Engineer: The target is a bacterial TAXI family TRAP transporter solute-binding subunit.

Target sequence: MTLRIGTSEAGGTFHTQGVAIGGLFNRRPPGKEKCVVETTLASFDNANLFDRGEIQFGFMASNWIGRAKDGMPPFTRGIALRMVSPVNAGPVFFVTLAHSPIRTVGELAGKRVAVGPQGAGMVEHVTTIFNVLGIPFDSFTPVYVSFADGAEALIAGDVDAQFQRPIPNRVMTNLSERAEVRVIPYAPGQIEKVLSEVSFYRGITIEKGAFRGVVEDVPQVAVVNVLVTHERVQEEAVHDMVEAIIENLDTLPQMNPLFKGLKDLFQPLRSKGAAALEMGGVPLHPGALRAYREAGWLT

Starting binder: SRRPLTPAELAKIMRMFPPLLRWVLEENGLTFESVGRAARSLASGTASPEDAARDRELFRKLARVSATFLNGRGVPVKV

Here is the predicted structure of the unmutated complex.
């Protein structure tokens, strides 16, 4: 039987990650099941392919996982997903002009904030973060514009801040070369509150020099891209998939730069246990748990 | 029949899509801005052959993603 990995369109982010990981998995001894990379249409498609039994592994952005588990729209029924591994993370953040008086995310109350087009996923991230921080959506002025138009509005002074994701991206790079900008930090304790209340965010640091204007490390939150499986997938296959990843953490970034920083995403296992990798209320697969315990990263 | 949707018809469909369909579109590199730009370009009839081919491929991709979304919601459609 051939194991199938749902990814994305050819050359997309998930597809390139699946080729690297699948290649490492296929180095297993003869007689073990091999995997093939499937081109798909990413997170939503992969979740439904799990539900139909058409794939055994798949990539998803972390914000989709809880919705799939619980059968929340756009899904029509719950899908018995299990966590396998993180694969990379992308920060979500607010940017302002360097000379702005805004010091923390909480001070966006009363301000004009470019949040992305109405109905876009960017708006859901802003809503989620502000709800946790107690910033009512009616307490500021949301400006529903494209990513690029939001950056122009910031330069022109037509908005006070813009919500951005991820790093790198061309809009953020262009903005940083045309204006003096900075990332708006959270007040002390606020990242911890967001991470405690939103199971699909993780902590990340936007490092000094990430783009022009980042003059020091800035703690933020991130959406994590993850490899997931279904509850009925064999424990040994999942164990071997995790093993292929974690035994090659130094090689993976050389194969695909999207894996830069992947090693760091496993560090919280040692302090937070299995919950570090459990997103949207979805537990680790038993095969993944065993692999992480054998590595000495879980007790 | 199976005629290609016009850019105007596709723009109307985009306005009718629920927000969650937009998340699926965005994950696949389809933004409200890029689809709108391509719709206007094709409707004008002034795009170069290279640009027109790119815009047509964008609409084929839109059809595939929309069908995947609808099929995932239990509404059987074909591309």
């Amino acid at each position: 039987m051939t194991l199938r990995i749902g990814t994305s369109e050819a050359g997309g982010t998930f597809h390139t990650q699946g080729v690297a990981i699948g290649g490492l998995f296929n180095r297993r001894p003869p007689g073990k099941e091999k995997c093939v990379v499937e081109t798909t249409l990413a997170s939503f498609d992969n979740a439904n392919l799990f539900d139909r039994g058409e794939i055994q592994f798949g990539f998803m952005a972390s914000n989709w996982i809880g919705r799939a588990k619980d059968g929340m729209p756009p899904f029509t029924r719950g899908i018995a997903l299990r966590m396998v591994s993180p694969v990379n993370a992308g920060p979500v953040f607010f940017v302002t002009l360097a000379h702005s008086p805004i010091r923390t995310v909480g001070e966006l109350a009363g301000k004009r904030v470019a949040v992305g087009p109405q109905g876009a996923g960017m708006v859901e991230h802003v809503t989620t973060i502000f709800n946790v921080l107690g910033i009512p959506f009616d307490s500021f002025t949301p400006v529903y514009v494209s990513f690029a138009d939001g950056a122009e509005a910031l330069i022109a002074g037509d908005v006070d801040a813009q919500f951005q994701r991820p790093i790198p991206n061309r809009v953020m790079t262009n903005l940083s070369e045309r204006a003096e900008v900075r990332v708006i930090p959270y007040a002390p304790g606020q990242i911890e509150k967001v991470l405690s209340e939103v199971s699909f965010y993780r902590g990340i640091t936007i490092e000094k020099g990430a783009f022009r204007g980042v003059v020091e490390d800035v703690p933020q939150v991130a959406v994590v891209n993850v490899l997931v499986t279904h509850e009925r997938v064999q424990e040994e296959a999942v164990h071997d998939m995790v093993e292929a990843i974690i035994e090659n953490l130094d090689t993976l970034p050389q194969m695909n730069p999207l894996f830069k920083g992947l090693k760091d995403l496993f560090q919280p296992l040692r302090s937070k246990g299995a919950a570090a990798l459990e997103m949207g209320g979805v537990p680790l697969h038993p095969g993944a748990l065993r692999a992480y315990r054998e590595a000495g990263w879980l007790t | 029949s199976r005629r290609p949707l016009t850019p105007a018809e596709l723009a109307k469909i985009m306005r009718m899509f629920p927000p969650l369909l937009r998340w699926v579109l965005e994950e696949n590199g389809l933004t409200f801005e890029s689809v709108g730009r391509a719709a206007r370009s094709l409707a004008s009839g002034t795009a170069s052959p290279e640009d027109a081919a790119r815009d047509r491929e964008l609409f084929r991709k839109l059809a595939r993603v929309s069908a995947t979304f609808l099929n995932g919601r239990g509404v059987p459609v074909k591309v």

Analyst: Every structure and binding outcome here is computed, not measured.

Engineer: In the binder's first helix, E27 hydrogen-bonds to target S43, and N28 to the backbone of target L41. Which way does affinity move with E27→R and N28→Q?

Analyst: Downward, in the prediction. The variant has no reliable pose. Longer side chains may overshoot those bonding partners, though neither substitution is tested alone.

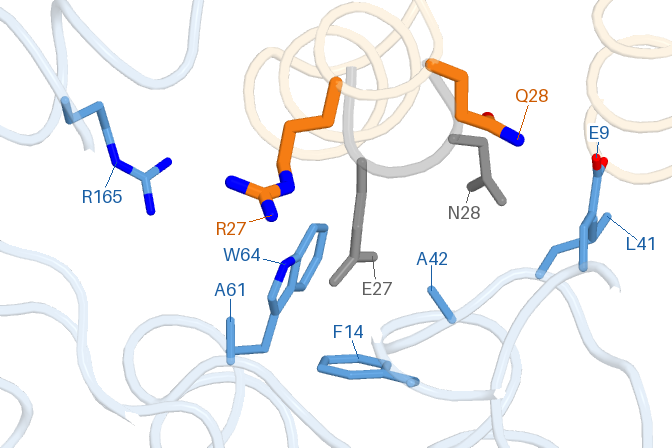
E27→R and N28→Q on the earlier pose near target L41 and A42, with old side chains gray, new ones orange and target residues blue. The close-ups each come from a single predicted structure, whose polar contacts are dashed; a bond that most other predictions lack is treated as absent in the text.

Engineer: Binder R64, in the third helix, forms a salt bridge with target E9. Does R64→Y weaken the interaction?

Analyst: Yes, it is predicted to. The placement becomes uncertain, plausibly because neutral tyrosine cannot replace the charge pairing.

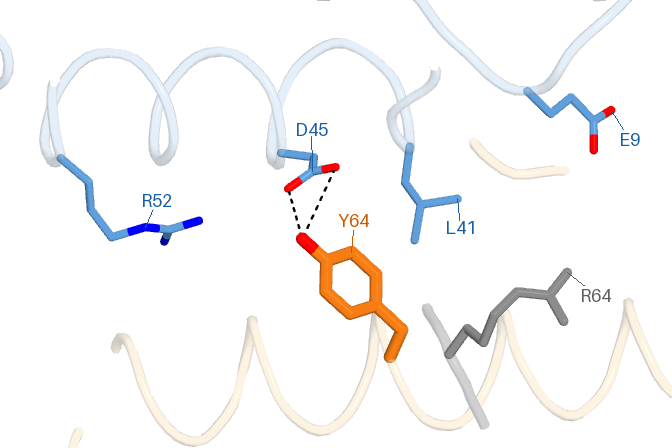
R64→Y with target E9, L41, D45 and R52.

Engineer: Binder W23, in the first helix, rests against target W64, R67, A120, G121 and E124. How would W23→Q change the interaction?

Analyst: It would be expected to weaken it. No convincing pose emerges. In this background, glutamine may not make up for the ring's broad contact.

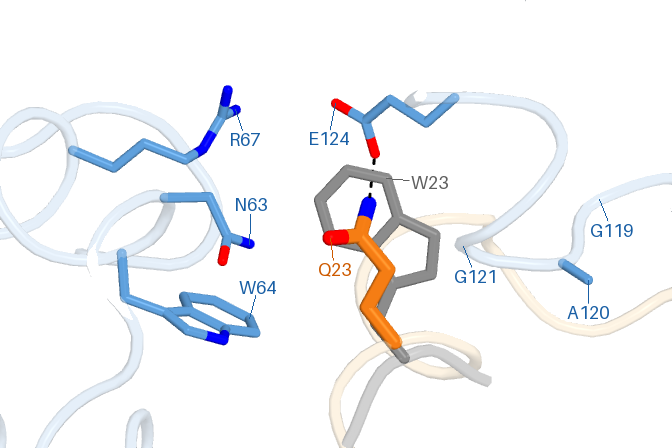
W23→Q with target W64, R67, A120 and E124.

Engineer: Now W23→Q comes with S41→A and R73→Y. Binder S41, in the second helix, has no steady target contact, while binder R73, in the third, touches target P74 and bonds to its backbone. Will the target be bound less tightly?

Analyst: No, far more tightly, by prediction, and this becomes the incumbent. The pose shifts. Binder Q23 hydrogen-bonds to target N63 and touches target W64, binder Y73 lies against target P73 and P74, and binder A41 stays off the interface. Aromatic rings pack well on proline, which may help. Since W23→Q loses alone, one or both companions must matter, but their shares are unknown.

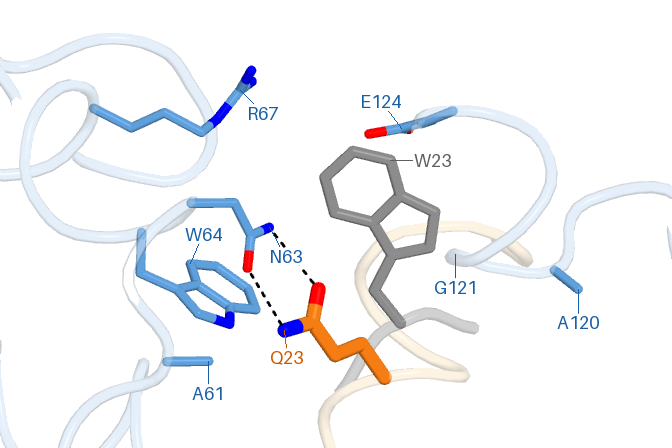
W23→Q with target N63, W64 and R67.

Engineer: In the third helix, binder L62 contacts target L41, and binder G72 grazes the target's P73–T76 loop. Where does affinity go with L62→T and G72→A?

Analyst: Sharply downward, as modelled. Binder T62 loses steady contact, A72 only brushes target F44 and P74, and binder K61 loses its salt bridge to target E9. Threonine may be too short and polar to cover target L41, or the added methyl may crowd the loop.

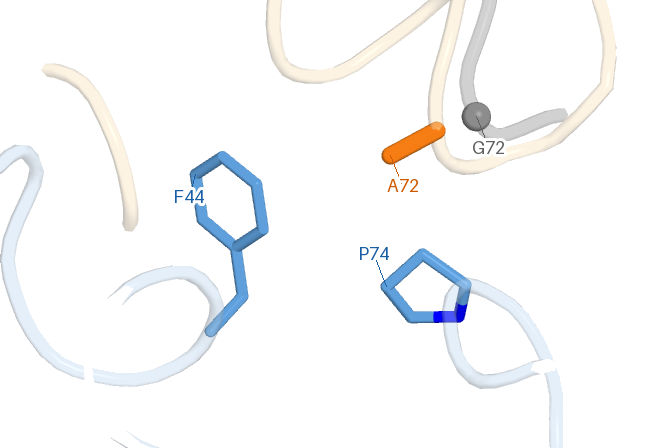
G72→A with target F44 and P74, the old binder laid onto the new pose.

Engineer: Binder L20, in the first helix, sits against target W64 and R67, and binder Y73 against the two prolines. Do L20→I and Y73→I weaken the interaction?

Analyst: Yes, the predicted loss is large. Both isoleucines touch only target P74. The pose moves, breaking the hydrogen bonds from binder Q23 to target N63 and binder N28 to target E9. Shape seems to matter here beyond hydrophobicity.

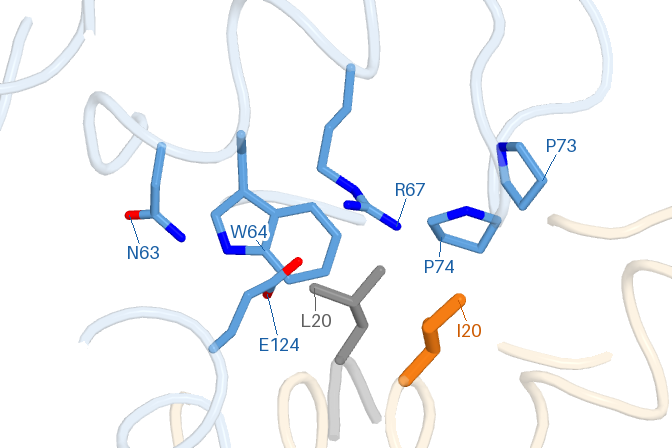
L20→I with target W64, R67 and P74.

Engineer: Binder K61, in the third helix, pairs with target E9 and leans on target L41. What would K61→Y do?

Analyst: It would greatly weaken predicted binding, leaving no dependable pose. Lysine offers a flexible hydrocarbon stem and a positive tip, a combination this site probably favors over a rigid neutral ring.

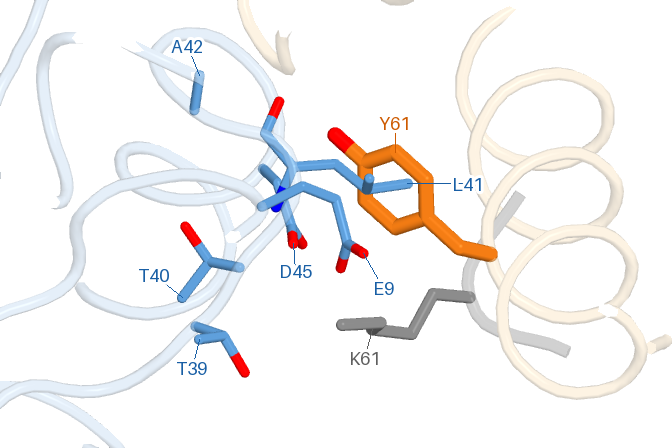
K61→Y on the earlier pose with target E9 and L41.

Engineer: Along that helix, binder V65 touches target L41, F44 and D45, binder T68 touches target F44, and binder G72 skims the loop. Is the target held less tightly after V65→W, T68→F and G72→F?

Analyst: Yes, far less tightly in the model. Binder W65 keeps the same partners, F68 reaches target N48, L49 and R52, and F72 meets target N48 and T76. But the pose shifts, and binder Q23 leaves target N63 and W64. The combined bulk may push the binder out of position.

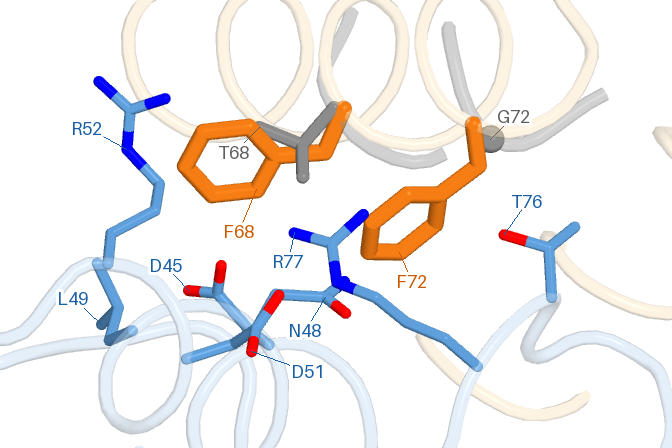
G72→F and T68→F with target N48, L49, R52 and T76, the old binder laid onto the new pose.

Engineer: Binder F69, also in the third helix, contacts target F44 and P74. Which direction does affinity take with F69→Y, plus L20→V beside target W64 and R67, and Y73→I beside the prolines?

Analyst: The prediction falls steeply. Binder Y69 keeps its partners, V20 touches target W64 and P74, and I73 only P74. The pose shifts, losing the same bonds to target N63 and E9 as the isoleucine pair. Both variants put a beta-branched residue at binder position 20 and remove the ring at 73, so either change could be responsible.

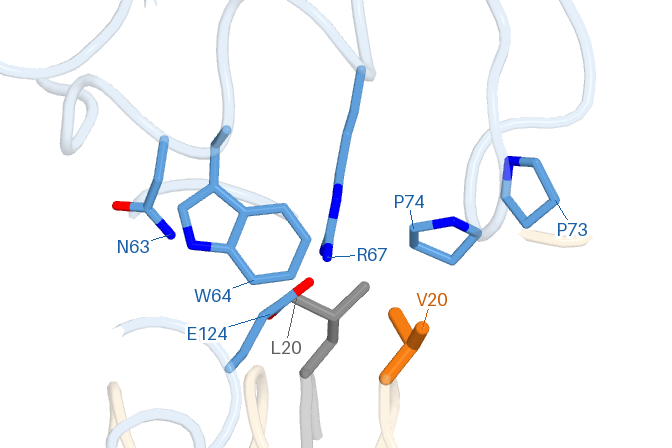
L20→V with target W64, R67 and P74.

Engineer: Binder V24, in the first helix, touches target W64. Does V24→I weaken the interaction?

Analyst: No, predicted binding is essentially unaffected, and the incumbent stays. Isoleucine also reaches target F44, so there seems to be room for an extra carbon, but little reward.

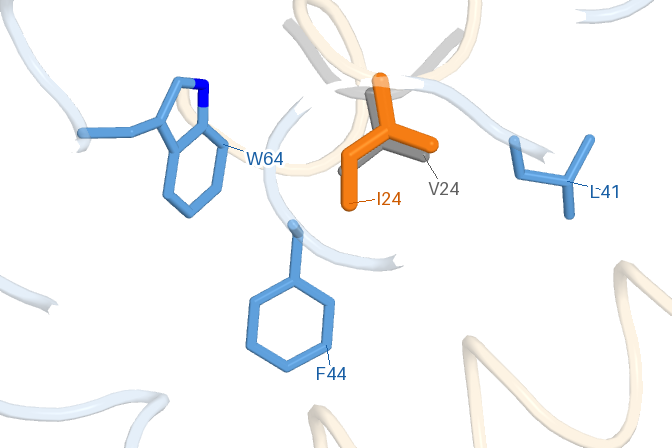
V24→I with target L41, F44 and W64.

Engineer: Binder N28 bonds to the backbones of target E9 and L41. In the third helix, binder L58 touches target E9, and binder F69 touches target F44 and P74. How would N28→F, L58→Y and F69→M change things?

Analyst: They would weaken the modelled interaction considerably. In a shifted pose, binder F28 touches only target L41, Y58 contacts target E9 and L41, and M69 keeps its partners. Phenylalanine cannot make asparagine's side-chain hydrogen bonds, a likely cost, though not an isolated one.

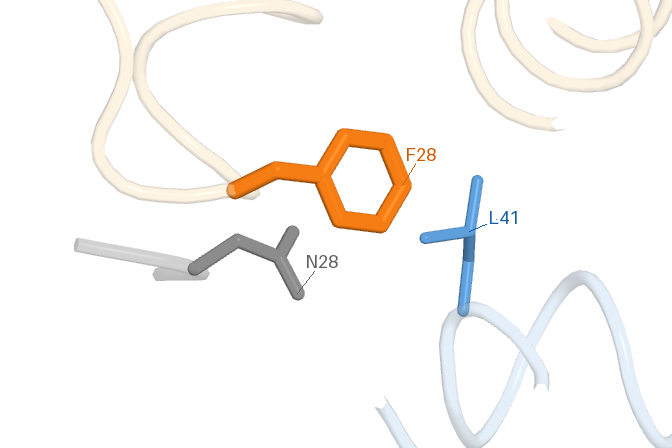
N28→F with target L41, the old binder laid onto the new pose.

Engineer: Take L20→F alone, replacing the binder leucine against target W64 and R67. Will the target be bound less tightly?

Analyst: Yes, much less tightly, as computed. The ring contacts target R67, P73 and P74 but not W64, and the pose shifts, again losing the bonds to target N63 and E9. With the isoleucine and valine variants, this suggests that leucine's shape helps seat the helix.

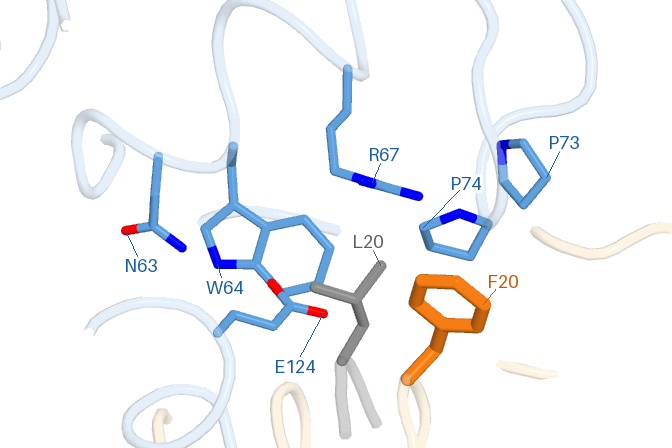
L20→F with target W64, R67, P73 and P74.

Engineer: Binder P19, in the first helix, touches target G119. Which way does affinity move with P19→D?

Analyst: Upward, in the prediction, giving a new incumbent. Binder D19 spreads across target P117, Q118 and G119, and binder K61 gains a bond to the backbone of target T39. Wider loop contact may help. Binder L20 leaves target W64 and R67, so those particular contacts appear dispensable.

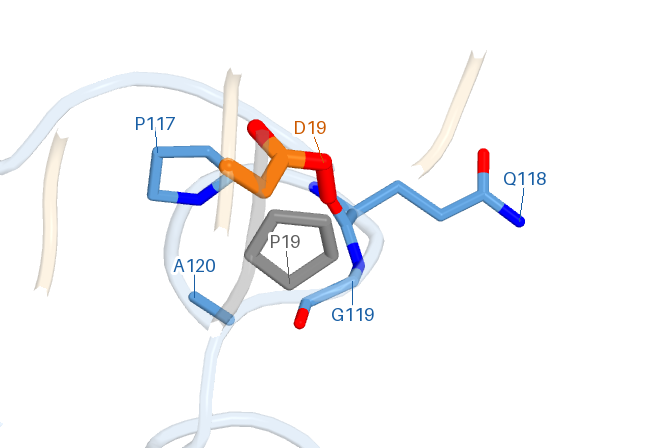
P19→D with target P117, Q118 and G119, the old binder laid onto the new pose.

Engineer: Binder D55 and E57, in the third helix, have no steady target contact. Do D55→S and E57→D weaken the interaction?

Analyst: No, it is predicted to tighten, and both are kept. Binder S55 stays off the interface, while D57 sits near target E9, a like charge. Binder L20 gains target F44 and P74. The substituted residues' own contacts don't explain the improvement.

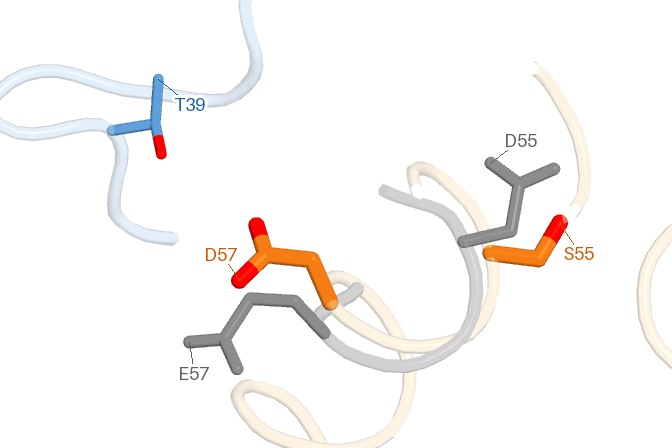
E57→D and D55→S with target T39.

Engineer: Which design is best overall?

Analyst: This incumbent, with P19→D, W23→Q, S41→A, D55→S, E57→D and R73→Y. It has a confidently modelled interface and far better predicted binding than the start.

Final binder: SRRPLTPAELAKIMRMFPDLLRQVLEENGLTFESVGRAARALASGTASPEDAARSRDLFRKLARVSATFLNGYGVPVKV

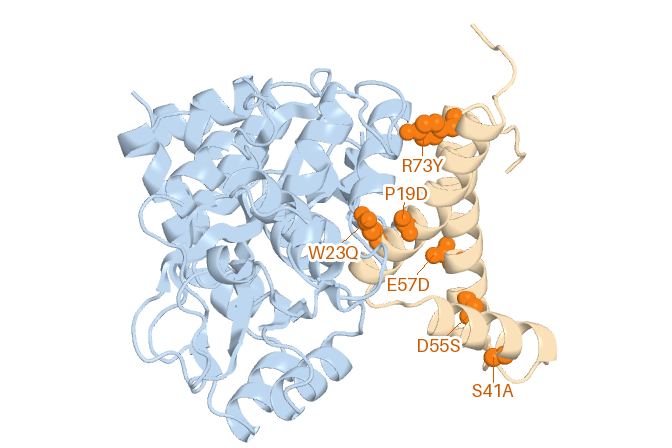
The final complex, with the target pale blue, the binder pale orange and side chains that differ from the start as orange spheres.

Engineer: What does this target want from a binder?

Analyst: The predictions favor nonpolar cover for target L41, F44, W64 and P74, supplied by binder L20, V24, L62, V65, F69 and Y73. Binder position 20 prefers leucine, while 24 accepts valine or isoleucine.

Around that patch, they favor polar partners: binder E27 for target S43, binder N28 for the backbones of target E9 and L41, and positive binder K61 and R64, which end up paired with target E9 and D45. Along the target's Q118–G121 loop, aspartate suits binder position 19. Glutamine at 23, finally bonded to target G119 and E124, is favored only alongside its companion substitutions.

They disfavor aromatics at binder positions 20, 61 and 64. On evidence from combined substitutions only, they also disfavor enlarging 27 and 28, shortening 62, adding bulk at 65, 68 and 72, and replacing Y73 with isoleucine.